User: How does a small protein grip a surface where greasy loop residues lie beside strands bearing charged and polar side chains? That is the problem at this site on pullulanase from Bacillales, and I have a 64-residue minibinder for it.

Target sequence: MNITGHKVNKLEDPFGILSGERYEFFLDIEVPKDDELYTENGLKLKVLYIIEEGNSRISHYHIIENTTEKILDFELEEDEVKMVEAYCKEHVNEAD

Starting binder: NPGPLSPEEEREVRRLVREIEEVLRELYHHNPFSIMINVLETLKRTGDIKSMRRLLNYARKAAQ

In silico complex, binder last:
């Protein structure tokens, strides 16, 4: 799996009850054609990324097929999740 | 209310959670609704029915 682009936004909590800061990432991703995730339309990841007290984590993510915008019922492998977390950490400063 | 919930209040919490989850599932492609999953998780721990009703109304307006 390769990450080929992204967008990132800082999210505001309209209820004011959550601790930490939350960011939404949209990651453009590529997978090999023999991968179970592969689709001709291409894929995005929608990621909710949390920073709290100097620690960071992925809260949840969705795998979205491009064009259809359909959420796919697949999970990333452990190494893929770690790659996504590292990518989000590297790019979170780009949020507005 | 932070105390134990009455049976009626427990039923209302279950109904509100179900309704909120349904609306959020329909709206998961919008930025505000990813964070609303975390808000719902927080409200469930306390059984805060008033805030759950506010969350449901907020989510429904966004769905329009």
């Amino acid at each position: 799996m390769n990450i080929t682009g992204h967008k990132v936004n800082k999210l505001e909590d309209p209820f004011g009850i959550l601790s930490g800061e939350r960011y939404e990432f949209f990651l453009d991703i590529e997978v090999p054609k023999d991968d179970e995730l592969y689709t001709e339309n291409g894929l995005k990841l929608k990621v909710l990324y949390i920073i709290e007290e100097g620690n960071s984590r992925i809260s949840h993510y969705h795998i979205i097929e491009n064009t259809t915008e359909k959420i796919l019922d697949f999970e990333l492998e452990e190494d893929e999740v770690k790659m996504v977390e590292a990518y989000c950490k590297e790019h979170v400063n780009e949020a507005d | 209310n932070p105390g134990p919930l009455s049976p009626e209040e427990e039923r209302e919490v279950r109904r509100l959670v179900r309704e909120i989850e349904e609306v959020l599932r329909e709206l998961y492609h919008h930025n505000p609704f990813s964070i609303m999953i975390n808000v719902l998780e927080t409200l469930k721990r306390t059984g805060d029915i008033k805030s759950m009703r506010r969350l449901l109304n907020y989510a429904r307006k966004a769905a329009q």

Reply: It has to cover the nonpolar groups while giving any polar group it buries a partner in place of water. The structures and effects I describe are computed predictions, plausible but unmeasured. Each variant is compared with the template, the best design so far, which is initially your starting binder.

User: In the binder's second helix, S34 hydrogen-bonds to target K46, and I37 rests against target H60. Any binding penalty from S34R with I37K?

Reply: Yes, a predicted penalty, so the template stays. The variant has no reliable placement on the target. Two long cations near target K46 may be unwelcome, though their effects cannot be separated.

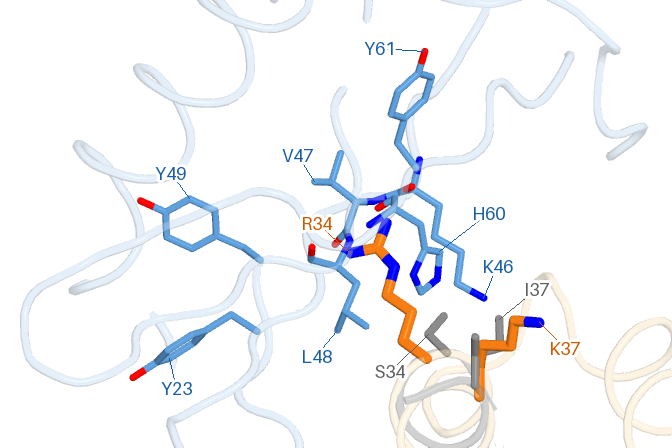
S34R and I37K, overlaid on the template's pose near target K46 and H60, with old side chains gray, new ones orange and target residues blue. Here and below, any dashes link polar atoms that lie close in one sampled model; the description keeps to bonds found in a majority of the models.

User: On the same helix, N38 touches target L18 and hydrogen-bonds to target R22 and S59, while V39 meets target F15, I17 and L18. Would N38I with V39F compromise the binder's hold?

Reply: Yes, the predicted hold weakens, and neither is kept. No dependable bound arrangement emerges. Isoleucine cannot make asparagine's side-chain hydrogen bonds, and phenylalanine may crowd valine's niche; either could be responsible.

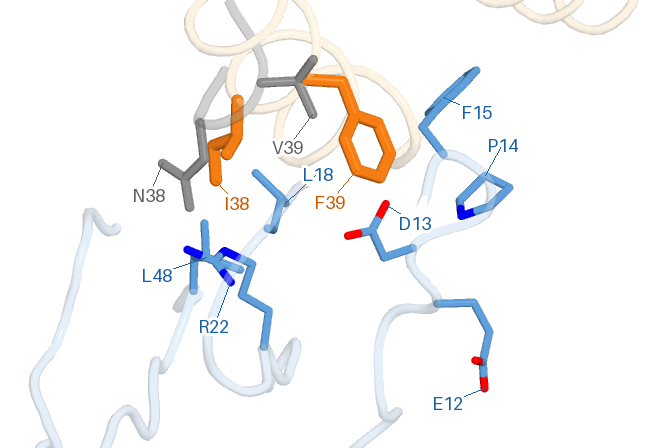
N38I and V39F near target F15, L18 and R22.

User: N38W replaces that same asparagine, and Y58F alters a third-helix tyrosine lying against target P14 and F15. Does this double variant hold on more tightly?

Reply: Seemingly not; its modelled grip loosens, and the template stands. Its contacts are uncertain. I suspect the bulky tryptophan in a polar spot, but the lost tyrosine hydroxyl could also matter.

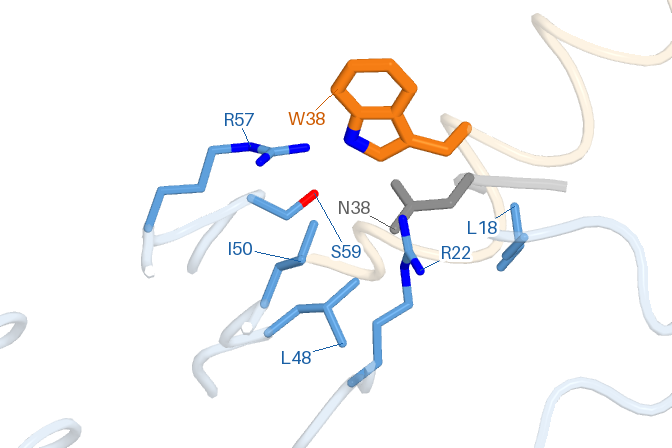
N38W, overlaid on the template's pose near target L18, R22 and S59.

User: Any binding penalty from I37G alone, which removes the side chain touching target H60?

Reply: Yes, a penalty is predicted, so isoleucine stays. The binder no longer settles convincingly on the site. Glycine offers nothing to cover the histidine, and its flexibility may also destabilize the second helix.

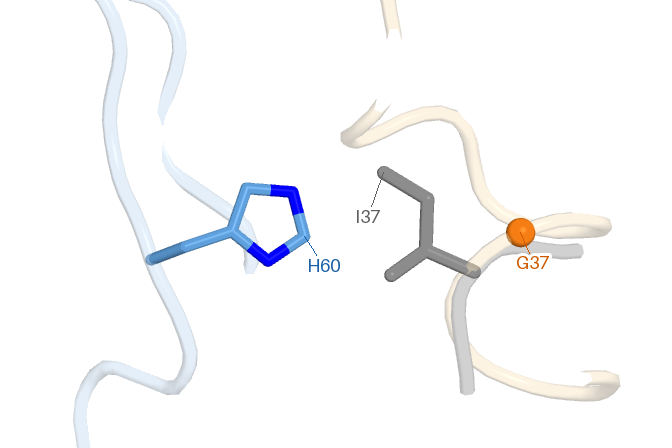
I37G beside target H60.

User: Binder loop residue Y28 touches target H62 and I71, and its backbone hydrogen-bonds to target K46. Would Y28Q compromise the hold when paired with N38D, at the asparagine bonded to target R22 and S59?

Reply: Unlikely; the hold is predicted to tighten, and this becomes the template. Q28 loses target H62 but keeps the other contacts. D38 forms a salt bridge with target R22, hydrogen-bonds to target S59 and H60, and still touches target L18. Binder S34 gains hydrogen bonds to target E24 and, through its backbone, target H60. A carboxylate facing arginine is a plausible explanation, although neither substitution is tested alone.

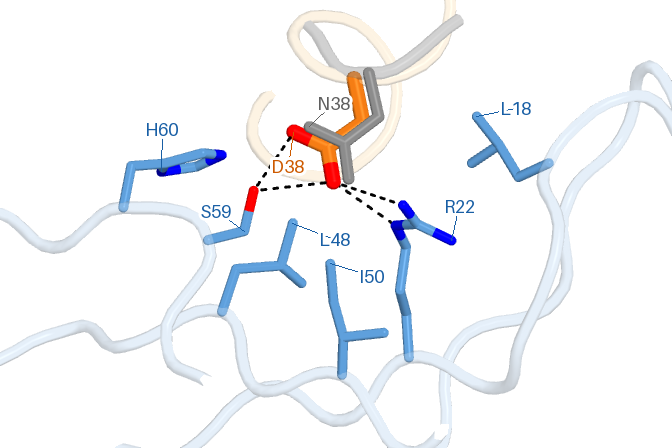
N38D among target R22, S59 and H60.

User: Second-helix I35 nestles among target L11, D13, L18 and R22. Does a variant with I35L and D38Y, replacing the aspartate paired with target R22, hold on more tightly?

Reply: Seemingly not; its predicted grip loosens greatly, and it is dropped. It finds no trustworthy docking position. Tyrosine removes the charge and adds bulk, which probably hurts, while leucine's different branching may contribute.

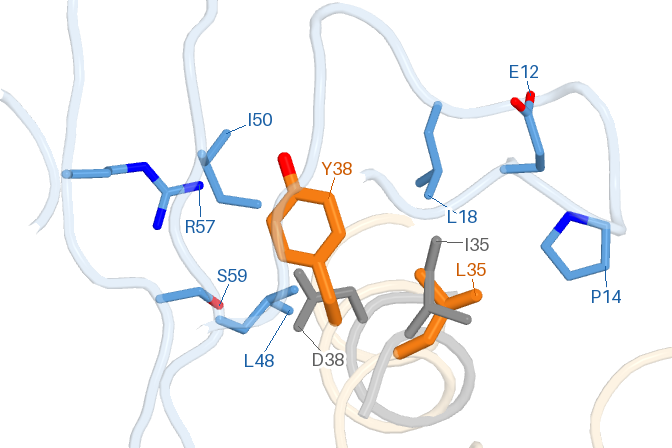
I35L and D38Y near target P14, L18, L48 and S59.

User: Binder Q28 contacts target K46 and I71, while F33, in the second helix, only grazes target K46 and H62. Any binding penalty from Q28S with F33A?

Reply: None predicted, and no bonus either, so the template is unchanged. S28 only skims its former partners, and A33 makes no lasting contact. However, binder H29 now meets target I71, and the backbone of binder H30 bonds to target K46, so the loop may be compensating.

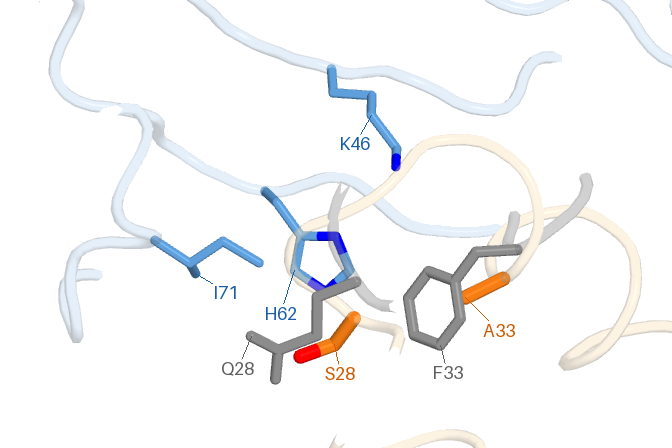
Q28S and F33A near target K46, H62 and I71.

User: In the template, loop residue N31 just brushes target E24 and F26. Would N31M compromise the hold together with D38A, at the aspartate bonded to target R22, S59 and H60?

Reply: Yes, severely, according to the prediction, and both are discarded. The bound geometry is unresolved. Alanine cannot supply the carboxylate's salt bridge or hydrogen bonds, a likely cause, though methionine's share is unknown.

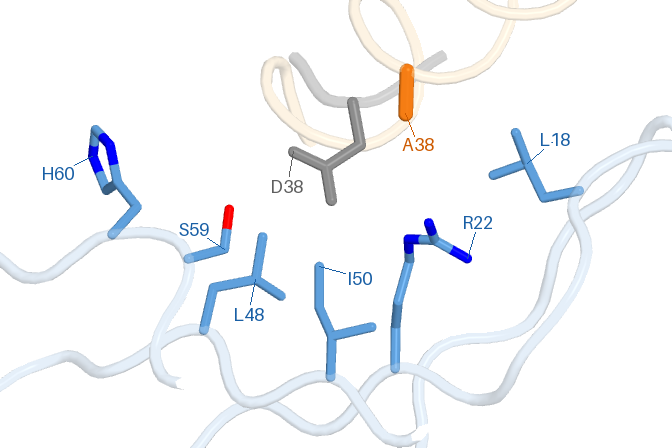
D38A facing target R22, S59 and H60.

User: Binder Y58 lies against target P14 and F15. Does the Y58L variant hold on more tightly?

Reply: Seemingly not; its computed grip loosens, so tyrosine stays. L58 reaches target F15 but not P14, and binder V39 loses touch with target I17. A broad aromatic ring probably covers the proline and phenylalanine together better than leucine can.

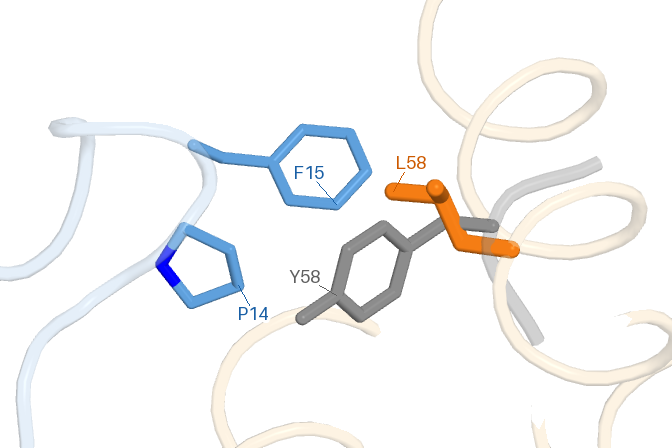
Y58L beside target P14 and F15.

User: Any binding penalty from V39T, at the valine set among target F15, I17 and L18?

Reply: Yes, there is a modelled penalty, and valine is retained. T39 still meets target F15 and I17 but loses L18. Threonine has nearly valine's shape, so the likely cost is placing a hydroxyl, which prefers water, in oily surroundings.

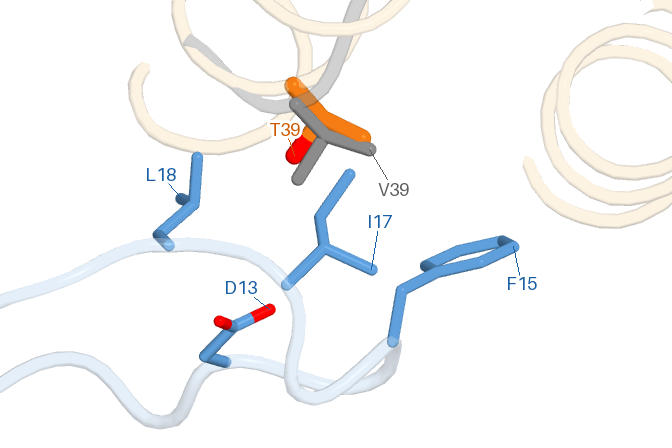
V39T among target F15, I17 and L18.

User: Binder loop residue H29 leans on target E69 and hydrogen-bonds to its backbone. Would H29N compromise the hold?

Reply: Unlikely; the predicted hold stays about the same, and the template keeps histidine. N29 makes only glancing contact with target E69 and I71. The lost hydrogen bond apparently contributes little, perhaps because water readily replaces it.

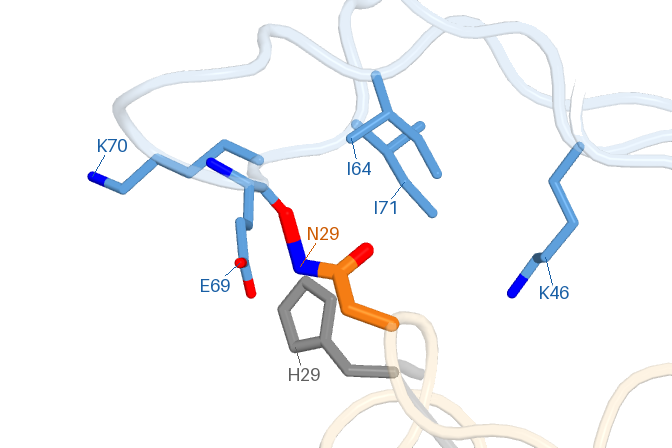
H29N near target E69 and I71.

User: Binder S34 hydrogen-bonds to target E24 and, by its backbone, to target H60; binder N31 lightly contacts target E24 and F26. Does the variant with N31W and S34Q hold on more tightly?

Reply: Seemingly not; its predicted grip is far looser, so it is set aside. No clear binding mode remains. Both substitutions add bulk near target E24, and either might keep the binder from seating against the strands.

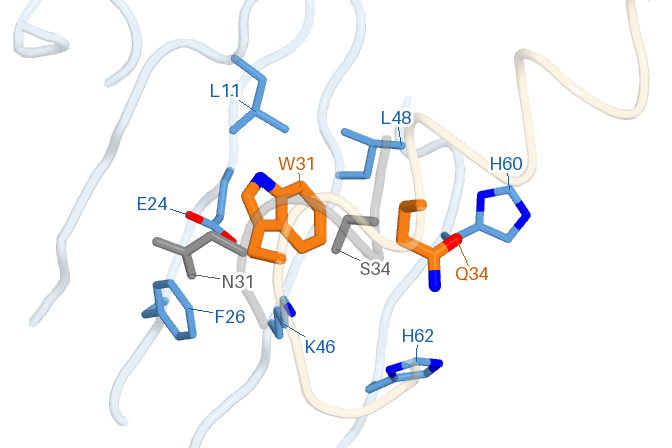
N31W and S34Q near target E24, F26 and H60.

User: Any binding penalty from S34H, at that same serine, combined with I35D, at the isoleucine contacting target L11, D13, L18 and R22?

Reply: Yes, a large one is predicted, and the template stands. The variant cannot be placed with any assurance. Histidine may be too big for serine's space, while aspartate would bring a charge against two target leucines. Either or both could account for it.

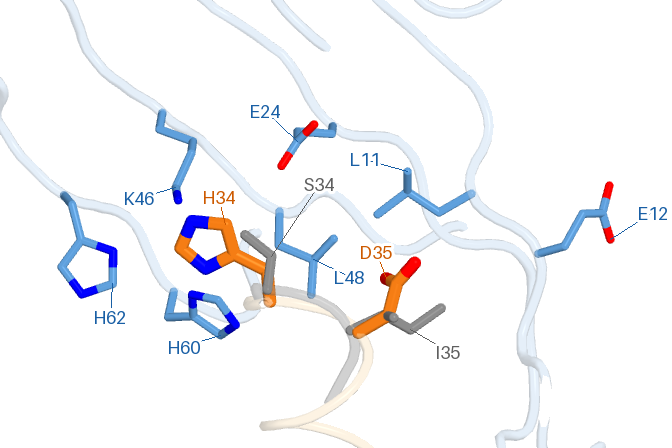
S34H and I35D, overlaid on the template's pose near target L11, E24 and H60.

User: Binder N31 only skirts target E24 and F26, and P32, at the start of the second helix, has no persistent target contact. Would N31P with P32E compromise the hold?

Reply: Unlikely; the hold is predicted to tighten greatly, and both enter the template. P31 merely grazes target L11 and E24, E32 brushes target P14, and binder I35 loses target D13. These contacts do not explain the gain. Shifting the proline might favor a loop shape suited to binding, but that is conjecture, and the credit belongs to the pair.

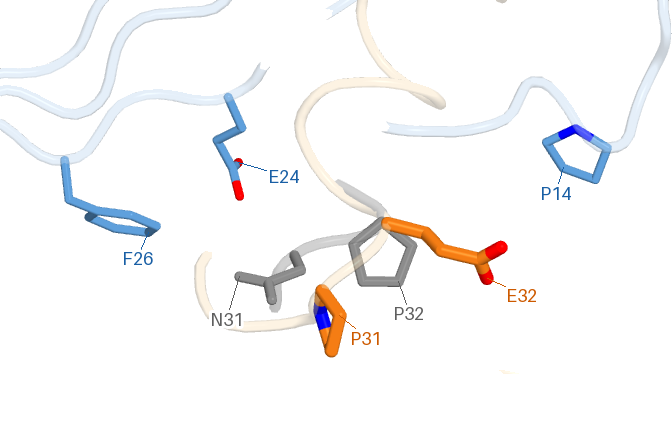
N31P and P32E near target P14, E24 and F26.

User: S51, in the binder's third helix, makes no sustained contact with the target. Does the S51I variant hold on more tightly?

Reply: Seemingly yes; its modelled grip is firmer, and it becomes the template. I51 reaches target F15 and I17. The larger, nonpolar side chain probably extends the cover that binder V39, L43 and L55 already give this greasy loop.

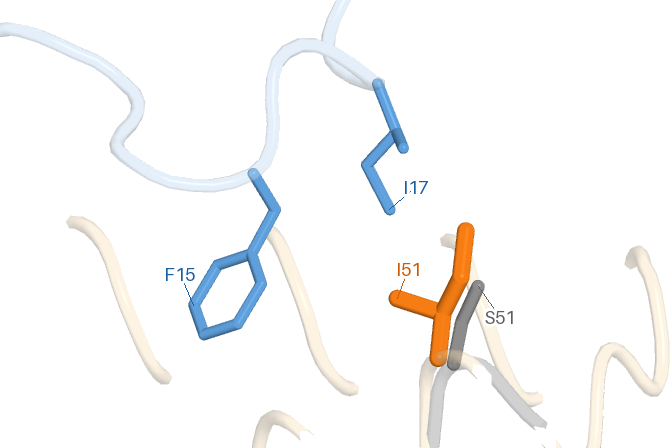
S51I beside target F15 and I17.

User: Binder S34 now touches target L48 as well as bonding to target E24 and H60. Any binding penalty from S34G?

Reply: Yes, a computed penalty, so serine stays. G34 has only faint contact with target L48 and H60. Binder I37 and D38 lose their interactions with target H60, and D38 also leaves target L48, although binder H29 and H30 pick up target I71 and K46, respectively. Serine seems to help seat the whole helix, offering a hydroxyl with little bulk.

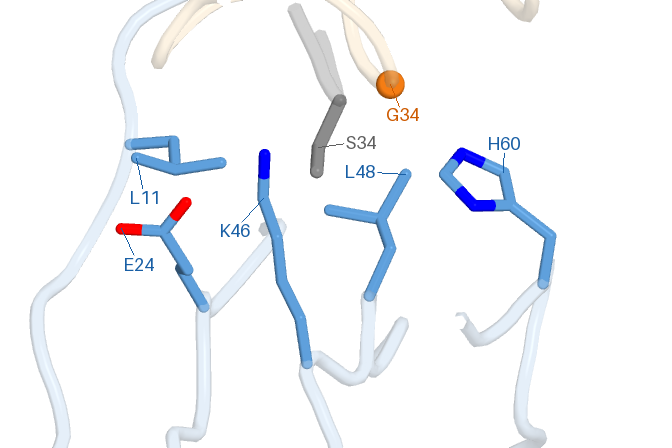
S34G near target E24, L48 and H60.

User: Binder D38 pairs with target R22, hydrogen-bonds to target S59 and H60, and touches target L18 and L48. Would D38E compromise the hold?

Reply: Yes, the expected hold is weaker, and aspartate remains. E38 keeps the salt bridge and most contacts but loses the bond to target H60. Hydrogen bonds from binder Q28, H29 and S34 to target K46, E69 and H60, respectively, also disappear. Since the charge is unchanged, the extra methylene probably nudges the binder out of register.

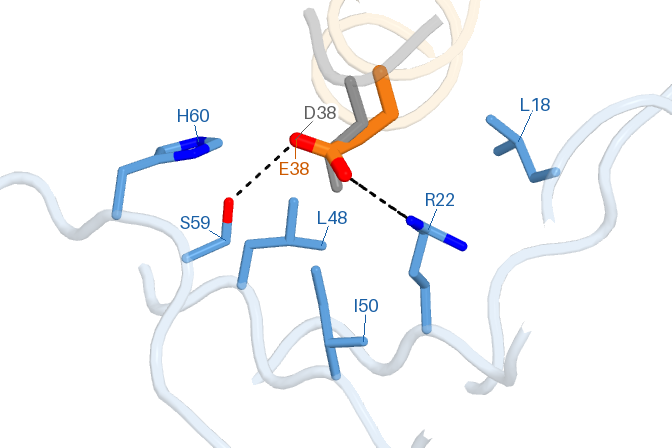
D38E among target R22, S59 and H60.

User: Binder Q28 lies against target I71, with its backbone bonded to target K46. Does the Q28R variant hold on more tightly?

Reply: Seemingly not; its predicted grip stays similar, and glutamine is kept. R28 preserves both interactions, presumably because the bond uses the backbone and either side chain has methylenes to lay against the isoleucine.

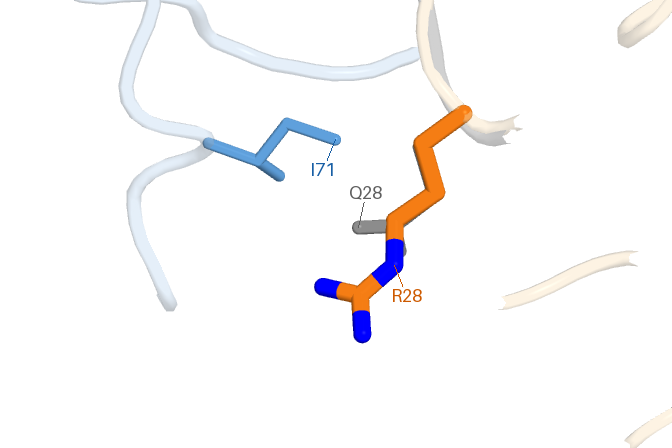
Q28R beside target I71.

User: Which design ranks highest overall?

Reply: The one carrying Y28Q, N31P, P32E, N38D and S51I. It is predicted to bind far better than the starting binder, with a confidently modelled interface.

Its sequence: NPGPLSPEEEREVRRLVREIEEVLRELQHHPEFSIMIDVLETLKRTGDIKIMRRLLNYARKAAQ

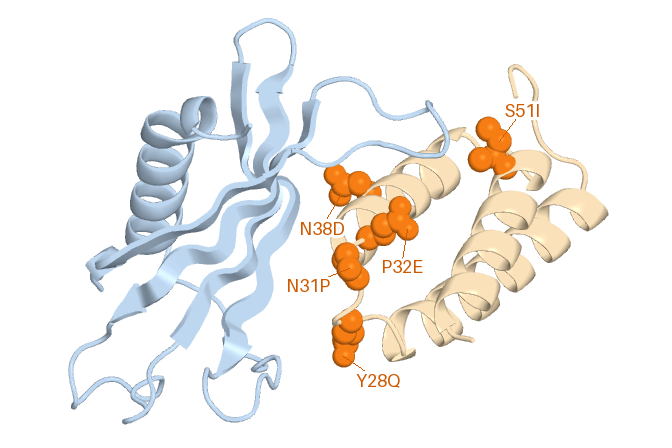
The whole final complex, with the target pale blue, the binder pale orange and side chains that differ from the start as orange spheres.

User: So what does this target want from a binder?

Reply: The predictions favor a closely fitted polar center on the second helix. That means aspartate at binder position 38, short and negative, facing target R22, S59 and H60, and serine at 34, small but able to bond to target E24.

Around it, they favor nonpolar cover: binder I35 against target L11 and L18, I37 against target H60, V39 and I51 over target F15 and I17, and aromatic Y58 across target P14 and F15. Binder T42, L43, R54 and L55 also line that patch but are not varied. Proline at 31 and glutamate at 32 are favored together, while binder positions 28, 29 and 33 appear more tolerant.

They disfavor glycine at 34 or 37, a longer acid at 38, a hydroxyl at 39 and leucine at 58. Bulky residues at 34, nonpolar or aromatic ones at 38 and charges at 35 or 37 also look worth avoiding, though that evidence comes only from paired substitutions.